Interviewer: What is the target?

Designer: It is a Streptomyces toxin of the RelE/ParE family, from a type II toxin-antitoxin system, possibly just one domain. The site spans a helical stretch rich in arginine and strands bearing hydrophobic and charged side chains.

Interviewer: The target sequence is: MAYRIAYASQAETARRRLPAPRRSALDKAMKSTIGTNPYGHGSVEAKPGERDYREATVPSADAIVVYYISAPDVLTITAVKLITF

The starting antibody Fv, numbered sequentially along each chain, is: VH: EVQLVQSGAEVKKPGESLKISCKGSGYTFTDHTIGWVRQMPGKGLEWMGDIILEDSFTTYSEKFKVQVTISADKSISTAYLQWSSLKASDTAMYYCARGMVDEKGGYLFIYDYWGQGTLVTVSS VL: DIVMTQTPLSLSVTPGQPASISCRSSQSLKYGFYNGFLHWYLQKPGQSPQLLIYKVSNRASGVPDRFSGSGSGTDFTLKISRVEAEDVGVYYCSQDYDLPLTFGQGTKVEIK

A model of the two together, with the target as the first chain:
Amino acid sequence: MAYRIAYASQAETARRRLPAPRRSALDKAMKSTIGTNPYGHGSVEAKPGERDYREATVPSADAIVVYYISAPDVLTITAVKLITF
Amino acid sequence: EVQLVQSGAEVKKPGESLKISCKGSGYTFTDHTIGWVRQMPGKGLEWMGDIILEDSFTTYSEKFKVQVTISADKSISTAYLQWSSLKASDTAMYYCARGMVDEKGGYLFIYDYWGQGTLVTVSS
Amino acid sequence: DIVMTQTPLSLSVTPGQPASISCRSSQSLKYGFYNGFLHWYLQKPGQSPQLLIYKVSNRASGVPDRFSGSGSGTDFTLKISRVEAEDVGVYYCSQDYDLPLTFGQGTKVEIK
């Protein structure tokens, strides 16, 4: 089961400010990790008690992503914040 | 050296359009961003948005998103701030500023060189 | 929007004496192990703003070492070890943790 990846405005802005190779690496990693299992891959609740509001490190892109997981029938992950190093 | 030179002061009436400019020199213009900052008379600084010159990607403060357009002409190393219909509340000093780039080529929201400012006065 | 609150709003300093400006954010500017989302600008009378300190503690090019910055989370400080006449102006902190970028309301530094 694969989730659609969307980027909210602040995350999209941060994504666009990466050089093209890192941006491509981020997109690929998001699909292959969080997009396949948004509750796995070492992700944690970004806010206590909010299971569907998560934070994960994306090592291949040197980035941390904060994201929401949609209702089960929507199958969408929305990145709301992206922090890169 | 790095310079940002802005167009001259403007005196306008409500409802008129306006496009002010910011020309960069002394560096590779397309390697950086240009941000726009408003300073109303006697007030502090307000970030309006910026543009990545390489691909013209713009980011706006939601407060200004429908009020102004940020653009650029790379062929003459110039960025622009534009209103389709000015209001008296647009009376302010407007600065352009160059964004820093980190060691990995990422664009930062940190502005290391600033233009001299363009005073815009809108009155009946 | 993240609100940046500076104290004091005005500061009158005897030349050669230290000055300290506080900047507080309405939410933490620290994410994971990164806290480099706070910057300082100086606007001298009649001039454009200039970058003074970036990423909390790094001096911009040409900035004298009497200027230093520190802090993390919600509390940040700019210090001037010995104020000189050329240091007069309005000091602004800014954050780029979240959009829109926001500035503090400014601290006016004057010489007594």

How should I read your answers?

Designer: The structures and binding effects may be plausible, but all are computed, not measured. Binder residues are marked VH or VL, and the rest belong to the target.

Interviewer: Could the substitution VH G106T cost the binder some of its grip?

Designer: No, the predicted grip tightens greatly, and this becomes the baseline. In CDR-H3, glycine only grazes target R17 and P19, while threonine also brushes L18 and R22. Such light contacts hardly explain the size of the gain, though threonine may also steady the loop.

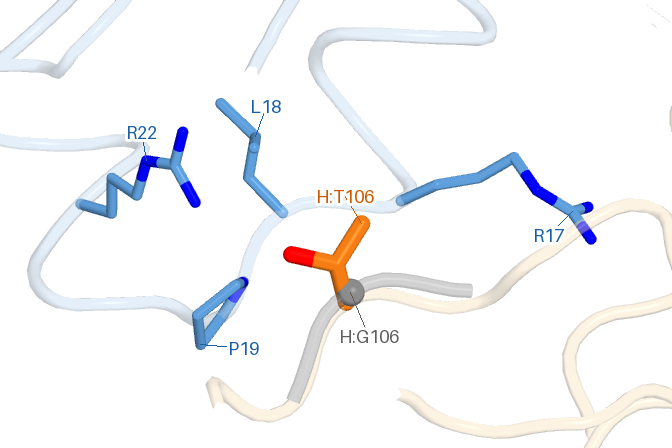
VH G106T beside target R17, L18, P19 and R22, with the old residue gray, the new orange and the target's residues blue. In every panel, a dashed line is a polar contact in that particular model; only those that persist from model to model count as bonds in the text.

Interviewer: True or false: VH G105W with VL D98H changes binding very little.

Designer: True, as modelled, so the baseline stays. Tryptophan rests against target P19. In CDR-L3, histidine trades aspartate's salt bridge with K81 for a hydrogen bond and packing with Q10. The two effects could be small or could cancel.

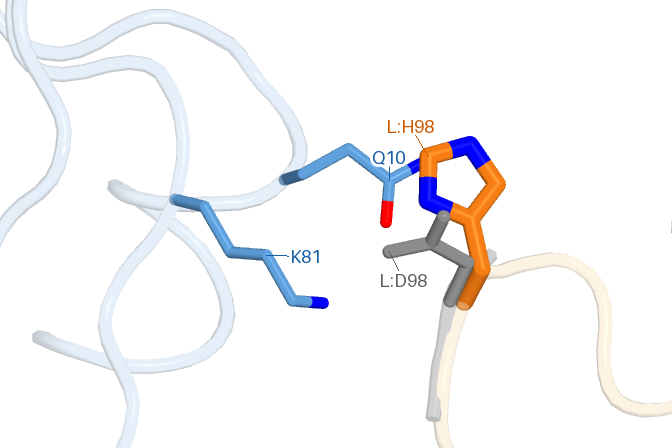
VL D98H with target Q10 and K81.

Interviewer: Does VL Y31I make the binder stick better?

Designer: Yes, predicted binding improves, and it is carried forward. This CDR-L1 tyrosine hydrogen-bonds to target E55 and lies against it, I64, V66 and I83. Isoleucine keeps only I64 and I83, and contacts elsewhere with Q10 and T13 fall away. Those losses don't explain a gain, but a compact aliphatic group may suit this hydrophobic patch.

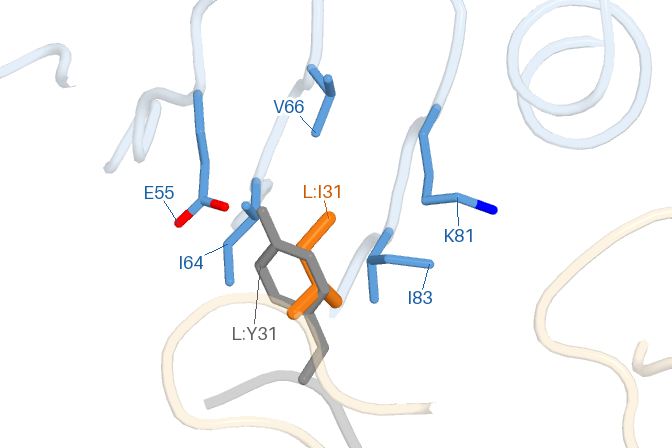
VL Y31I with target E55, I64, V66, K81 and I83.

Interviewer: Could VH I52F with VH D55S weaken the hold?

Designer: Yes, the computed hold loosens sharply, and neither is kept. In CDR-H2, phenylalanine reaches target L18 as well as R17, while serine loses the salt bridge to R16. Hydrogen bonds from VH Y107 to the R17 backbone and VH K104 to the F85 backbone also disappear, suggesting that CDR-H3 is disturbed.

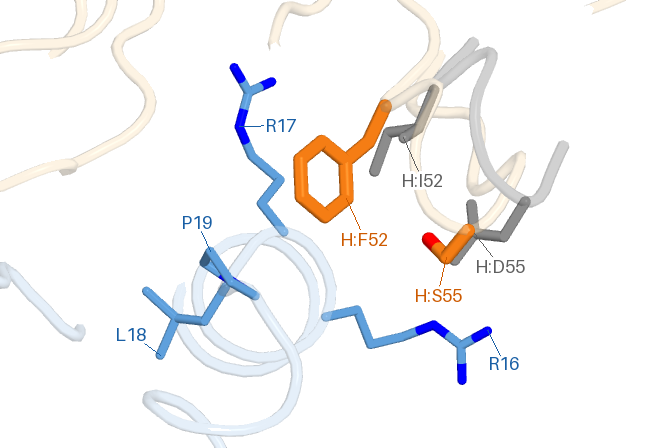
VH I52F and VH D55S with target R16, R17, L18 and P19.

Interviewer: True or false: VH T106M with VL G32Y makes little difference.

Designer: False; predicted binding deteriorates badly, so the baseline stands. Methionine keeps threonine's contact with target L18 and adds T84. Tyrosine settles against E55 and I64, which glycine only skims, and hydrogen-bonds to E55. The added contacts don't account for the loss, and neither substitution can be blamed alone.

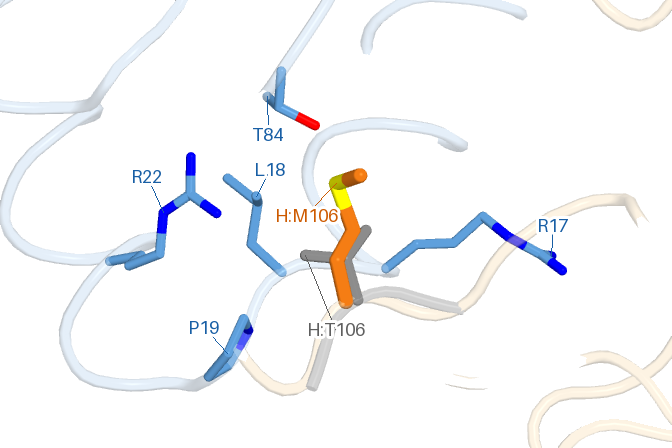
VH T106M with target R17, L18, P19, R22 and T84.

Interviewer: Do VH I52L and VH Y107F together improve binding?

Designer: No, modelled binding is worse, and both are dropped. Phenylalanine preserves tyrosine's packing and backbone hydrogen bonds with target R17. Leucine gives up isoleucine's contact with R17 and merely brushes R16. That makes leucine the likelier cause, although this trial doesn't isolate it.

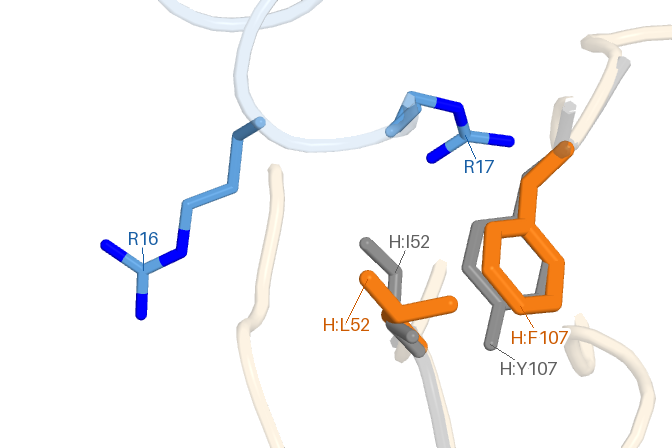
VH Y107F and VH I52L with target R16 and R17.

Interviewer: Could VL Y97F cost some grip?

Designer: No, the predicted grip stays about as before, and tyrosine remains. Either ring lies against target K81, and the hydrogen bond comes from the binder's backbone, so the hydroxyl seems dispensable.

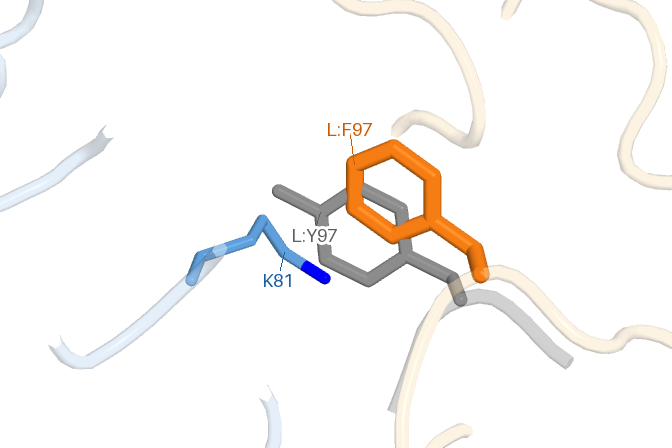
VL Y97F with target K81.

Interviewer: True or false: VH K104I leaves binding near the baseline.

Designer: False; binding is expected to weaken, so lysine stays. It forms a salt bridge with target D62, rests on F85 and hydrogen-bonds to that residue's backbone. Isoleucine makes only glancing contacts. Losing those interactions apparently outweighs removing a positive charge from beside R22.

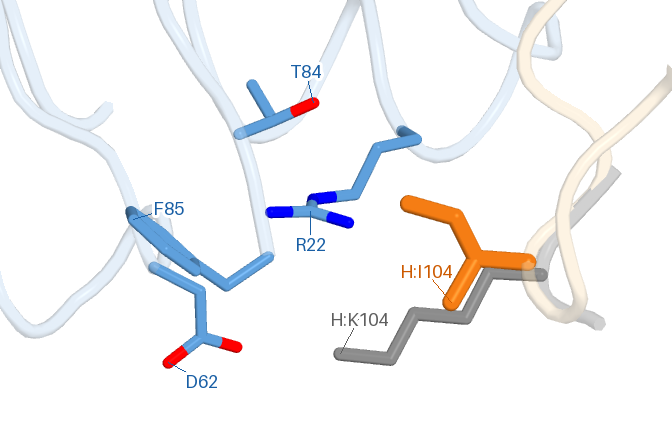
VH K104I with target R22, D62, T84 and F85.

Interviewer: Does VH D55S alone make the binder stick better?

Designer: No, computed binding stays roughly where it was, and it isn't kept. The salt bridge with target R16 goes, while VH F57 regains contact with T13. So the earlier large loss probably comes from VH I52F, alone or in combination with the serine.

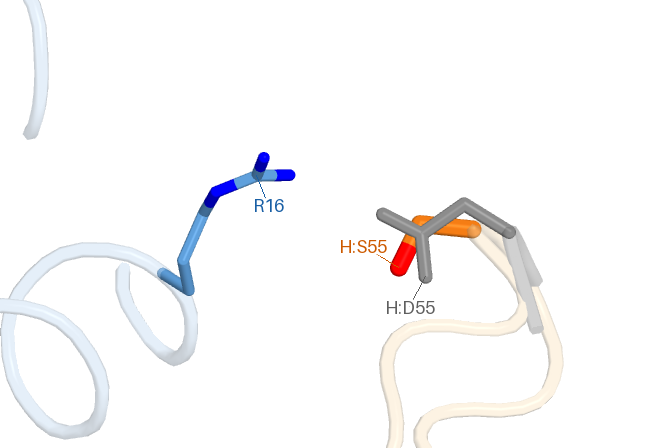
VH D55S with target R16.

Interviewer: Could VH K104W with VL Y34V loosen the grip?

Designer: No, the modelled grip is much the same, and the baseline holds. Tryptophan loses lysine's bonds to target D62 and F85. Valine keeps tyrosine's contact with F85 and adds I83. Either valine compensates or tryptophan is better tolerated than isoleucine, but lysine's bonds aren't always essential.

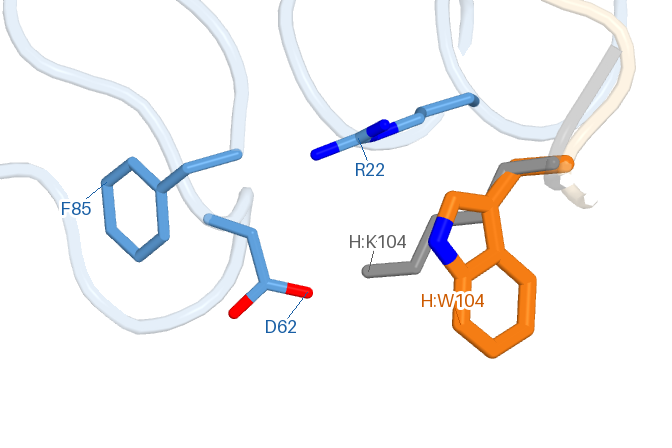
VH K104W with target R22, D62 and F85.

Interviewer: True or false: VL F33M hardly changes binding.

Designer: True, by prediction, and phenylalanine stays. Its ring leans on target F85, whereas methionine finds no lasting contact. VH F57 again picks up T13. That ring's packing seems to contribute little, or to be easily offset.

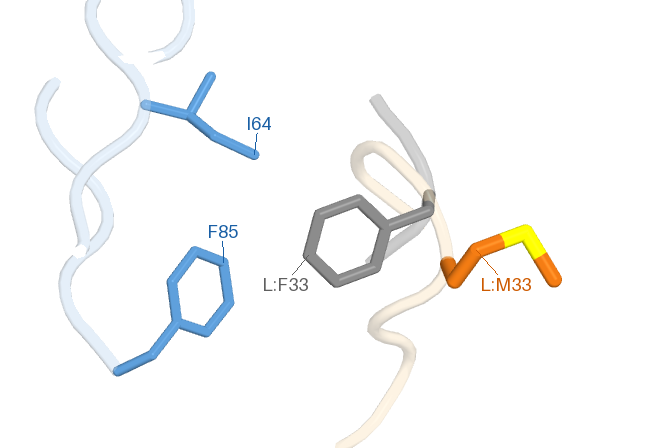
VL F33M with target I64 and F85.

Interviewer: Does VH G105Y strengthen binding?

Designer: No, predicted binding worsens, so it is set aside. Glycine lightly touches target R17 and P19, while tyrosine presses on P19, and the VL G32 backbone gains a hydrogen bond to E55. Those gains don't explain the decline; perhaps the loop favors a backbone shape that glycine adopts easily.

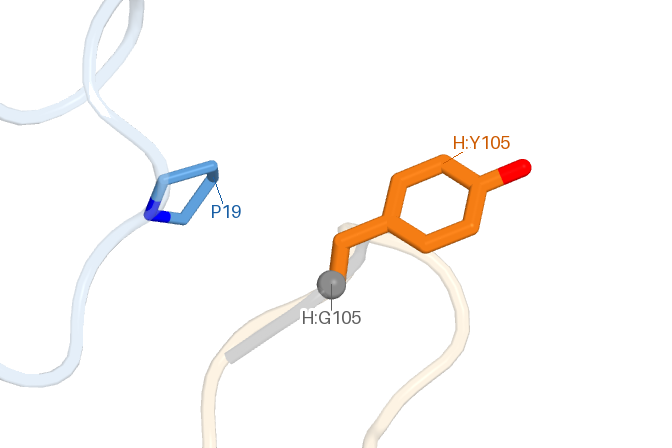
VH G105Y with target P19.

Interviewer: Could VL G32K with VL F37L cost the binder some grip?

Designer: No, the computed grip tightens, and both join the baseline. Lysine lies along target E55, A56 and I64, where glycine offers almost nothing. Its charge may suit E55, although no salt bridge appears. Leucine keeps phenylalanine's contact with I83. Elsewhere, VH T106 gains a hydrogen bond to R22 and VH K104 loses its packing against F85. The credit belongs to the pair.

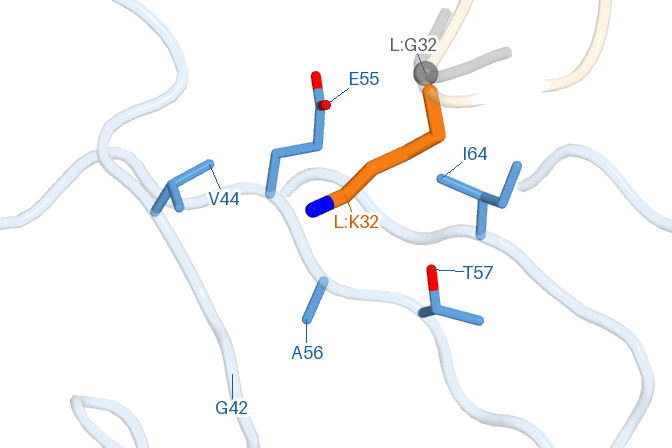
VL G32K with target G42, V44, E55, A56, T57 and I64.

Interviewer: True or false: VH G105V changes binding very little.

Designer: False; predicted binding falls steeply, and glycine stays. Valine sits more firmly on target P19, but VH K104 loses its hydrogen bond to F85, and VH T106 its packing with L18. Branching next to the backbone may distort the loop. Size alone seems insufficient to explain it, since tryptophan is tolerated here, at least alongside VL D98H.

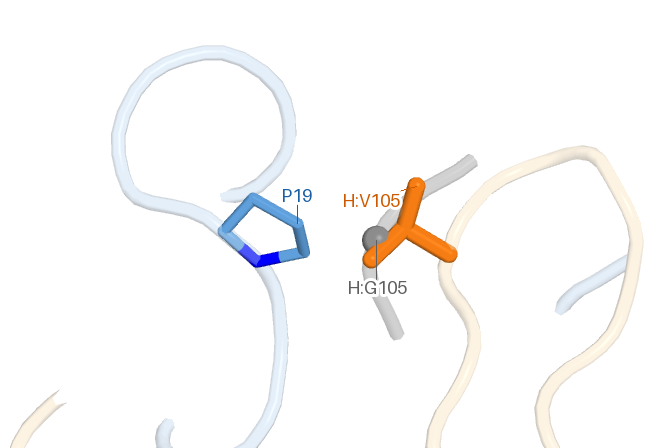
VH G105V with target P19.

Interviewer: Does VL Y97F make this newer baseline stick better?

Designer: No, expected binding again stays about level, and tyrosine is retained. Packing and the backbone hydrogen bond with target K81 both survive without the hydroxyl.

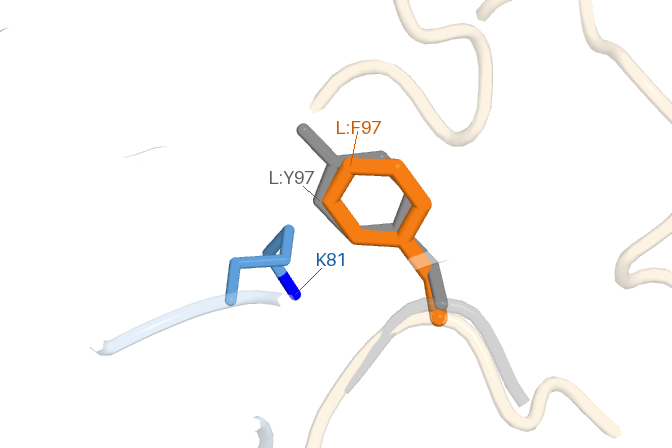
VL Y97F beside target K81.

Interviewer: Which design is best overall?

Designer: The one carrying VH G106T with VL Y31I, G32K and F37L, predicted to bind far better than the start. Its sequence is: VH: EVQLVQSGAEVKKPGESLKISCKGSGYTFTDHTIGWVRQMPGKGLEWMGDIILEDSFTTYSEKFKVQVTISADKSISTAYLQWSSLKASDTAMYYCARGMVDEKGTYLFIYDYWGQGTLVTVSS VL: DIVMTQTPLSLSVTPGQPASISCRSSQSLKIKFYNGLLHWYLQKPGQSPQLLIYKVSNRASGVPDRFSGSGSGTDFTLKISRVEAEDVGVYYCSQDYDLPLTFGQGTKVEIK

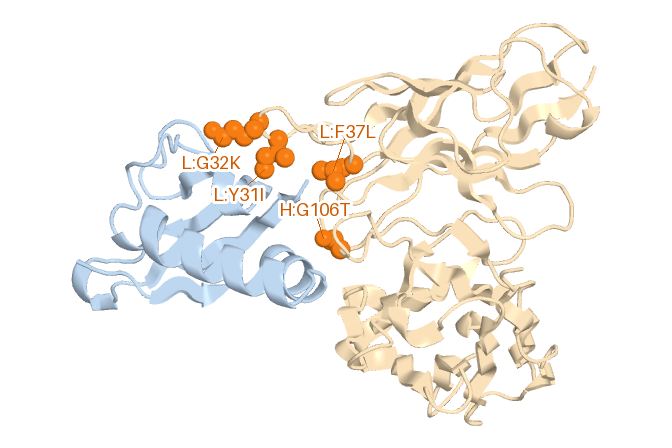
The final complex, with the target pale blue, the binder pale orange and side chains that differ from the start as orange spheres.

Interviewer: What does this target want from a binder?

Designer: On the helical side, the predictions favor enclosing target R17 with an acid at VH D50, packing from VH I52, Y107 and F109, and backbone hydrogen bonds from CDR-H3. They favor threonine at VH 106, near L18 and R22, glycine at VH 105, and lysine over isoleucine at VH 104, facing D62.

On the strands, they favor compact, hydrophobic isoleucine at VL 31 against I64 and I83, and lysine at VL 32 paired with leucine at VL 37. The VH D55 salt bridge, VL F33 ring and VL Y97 hydroxyl appear optional.

They disfavor valine or tyrosine at VH 105, the pairs that replace VH I52, and VH T106M with VL G32Y. Several of those add contacts, so touching more of this target does not by itself improve predicted binding.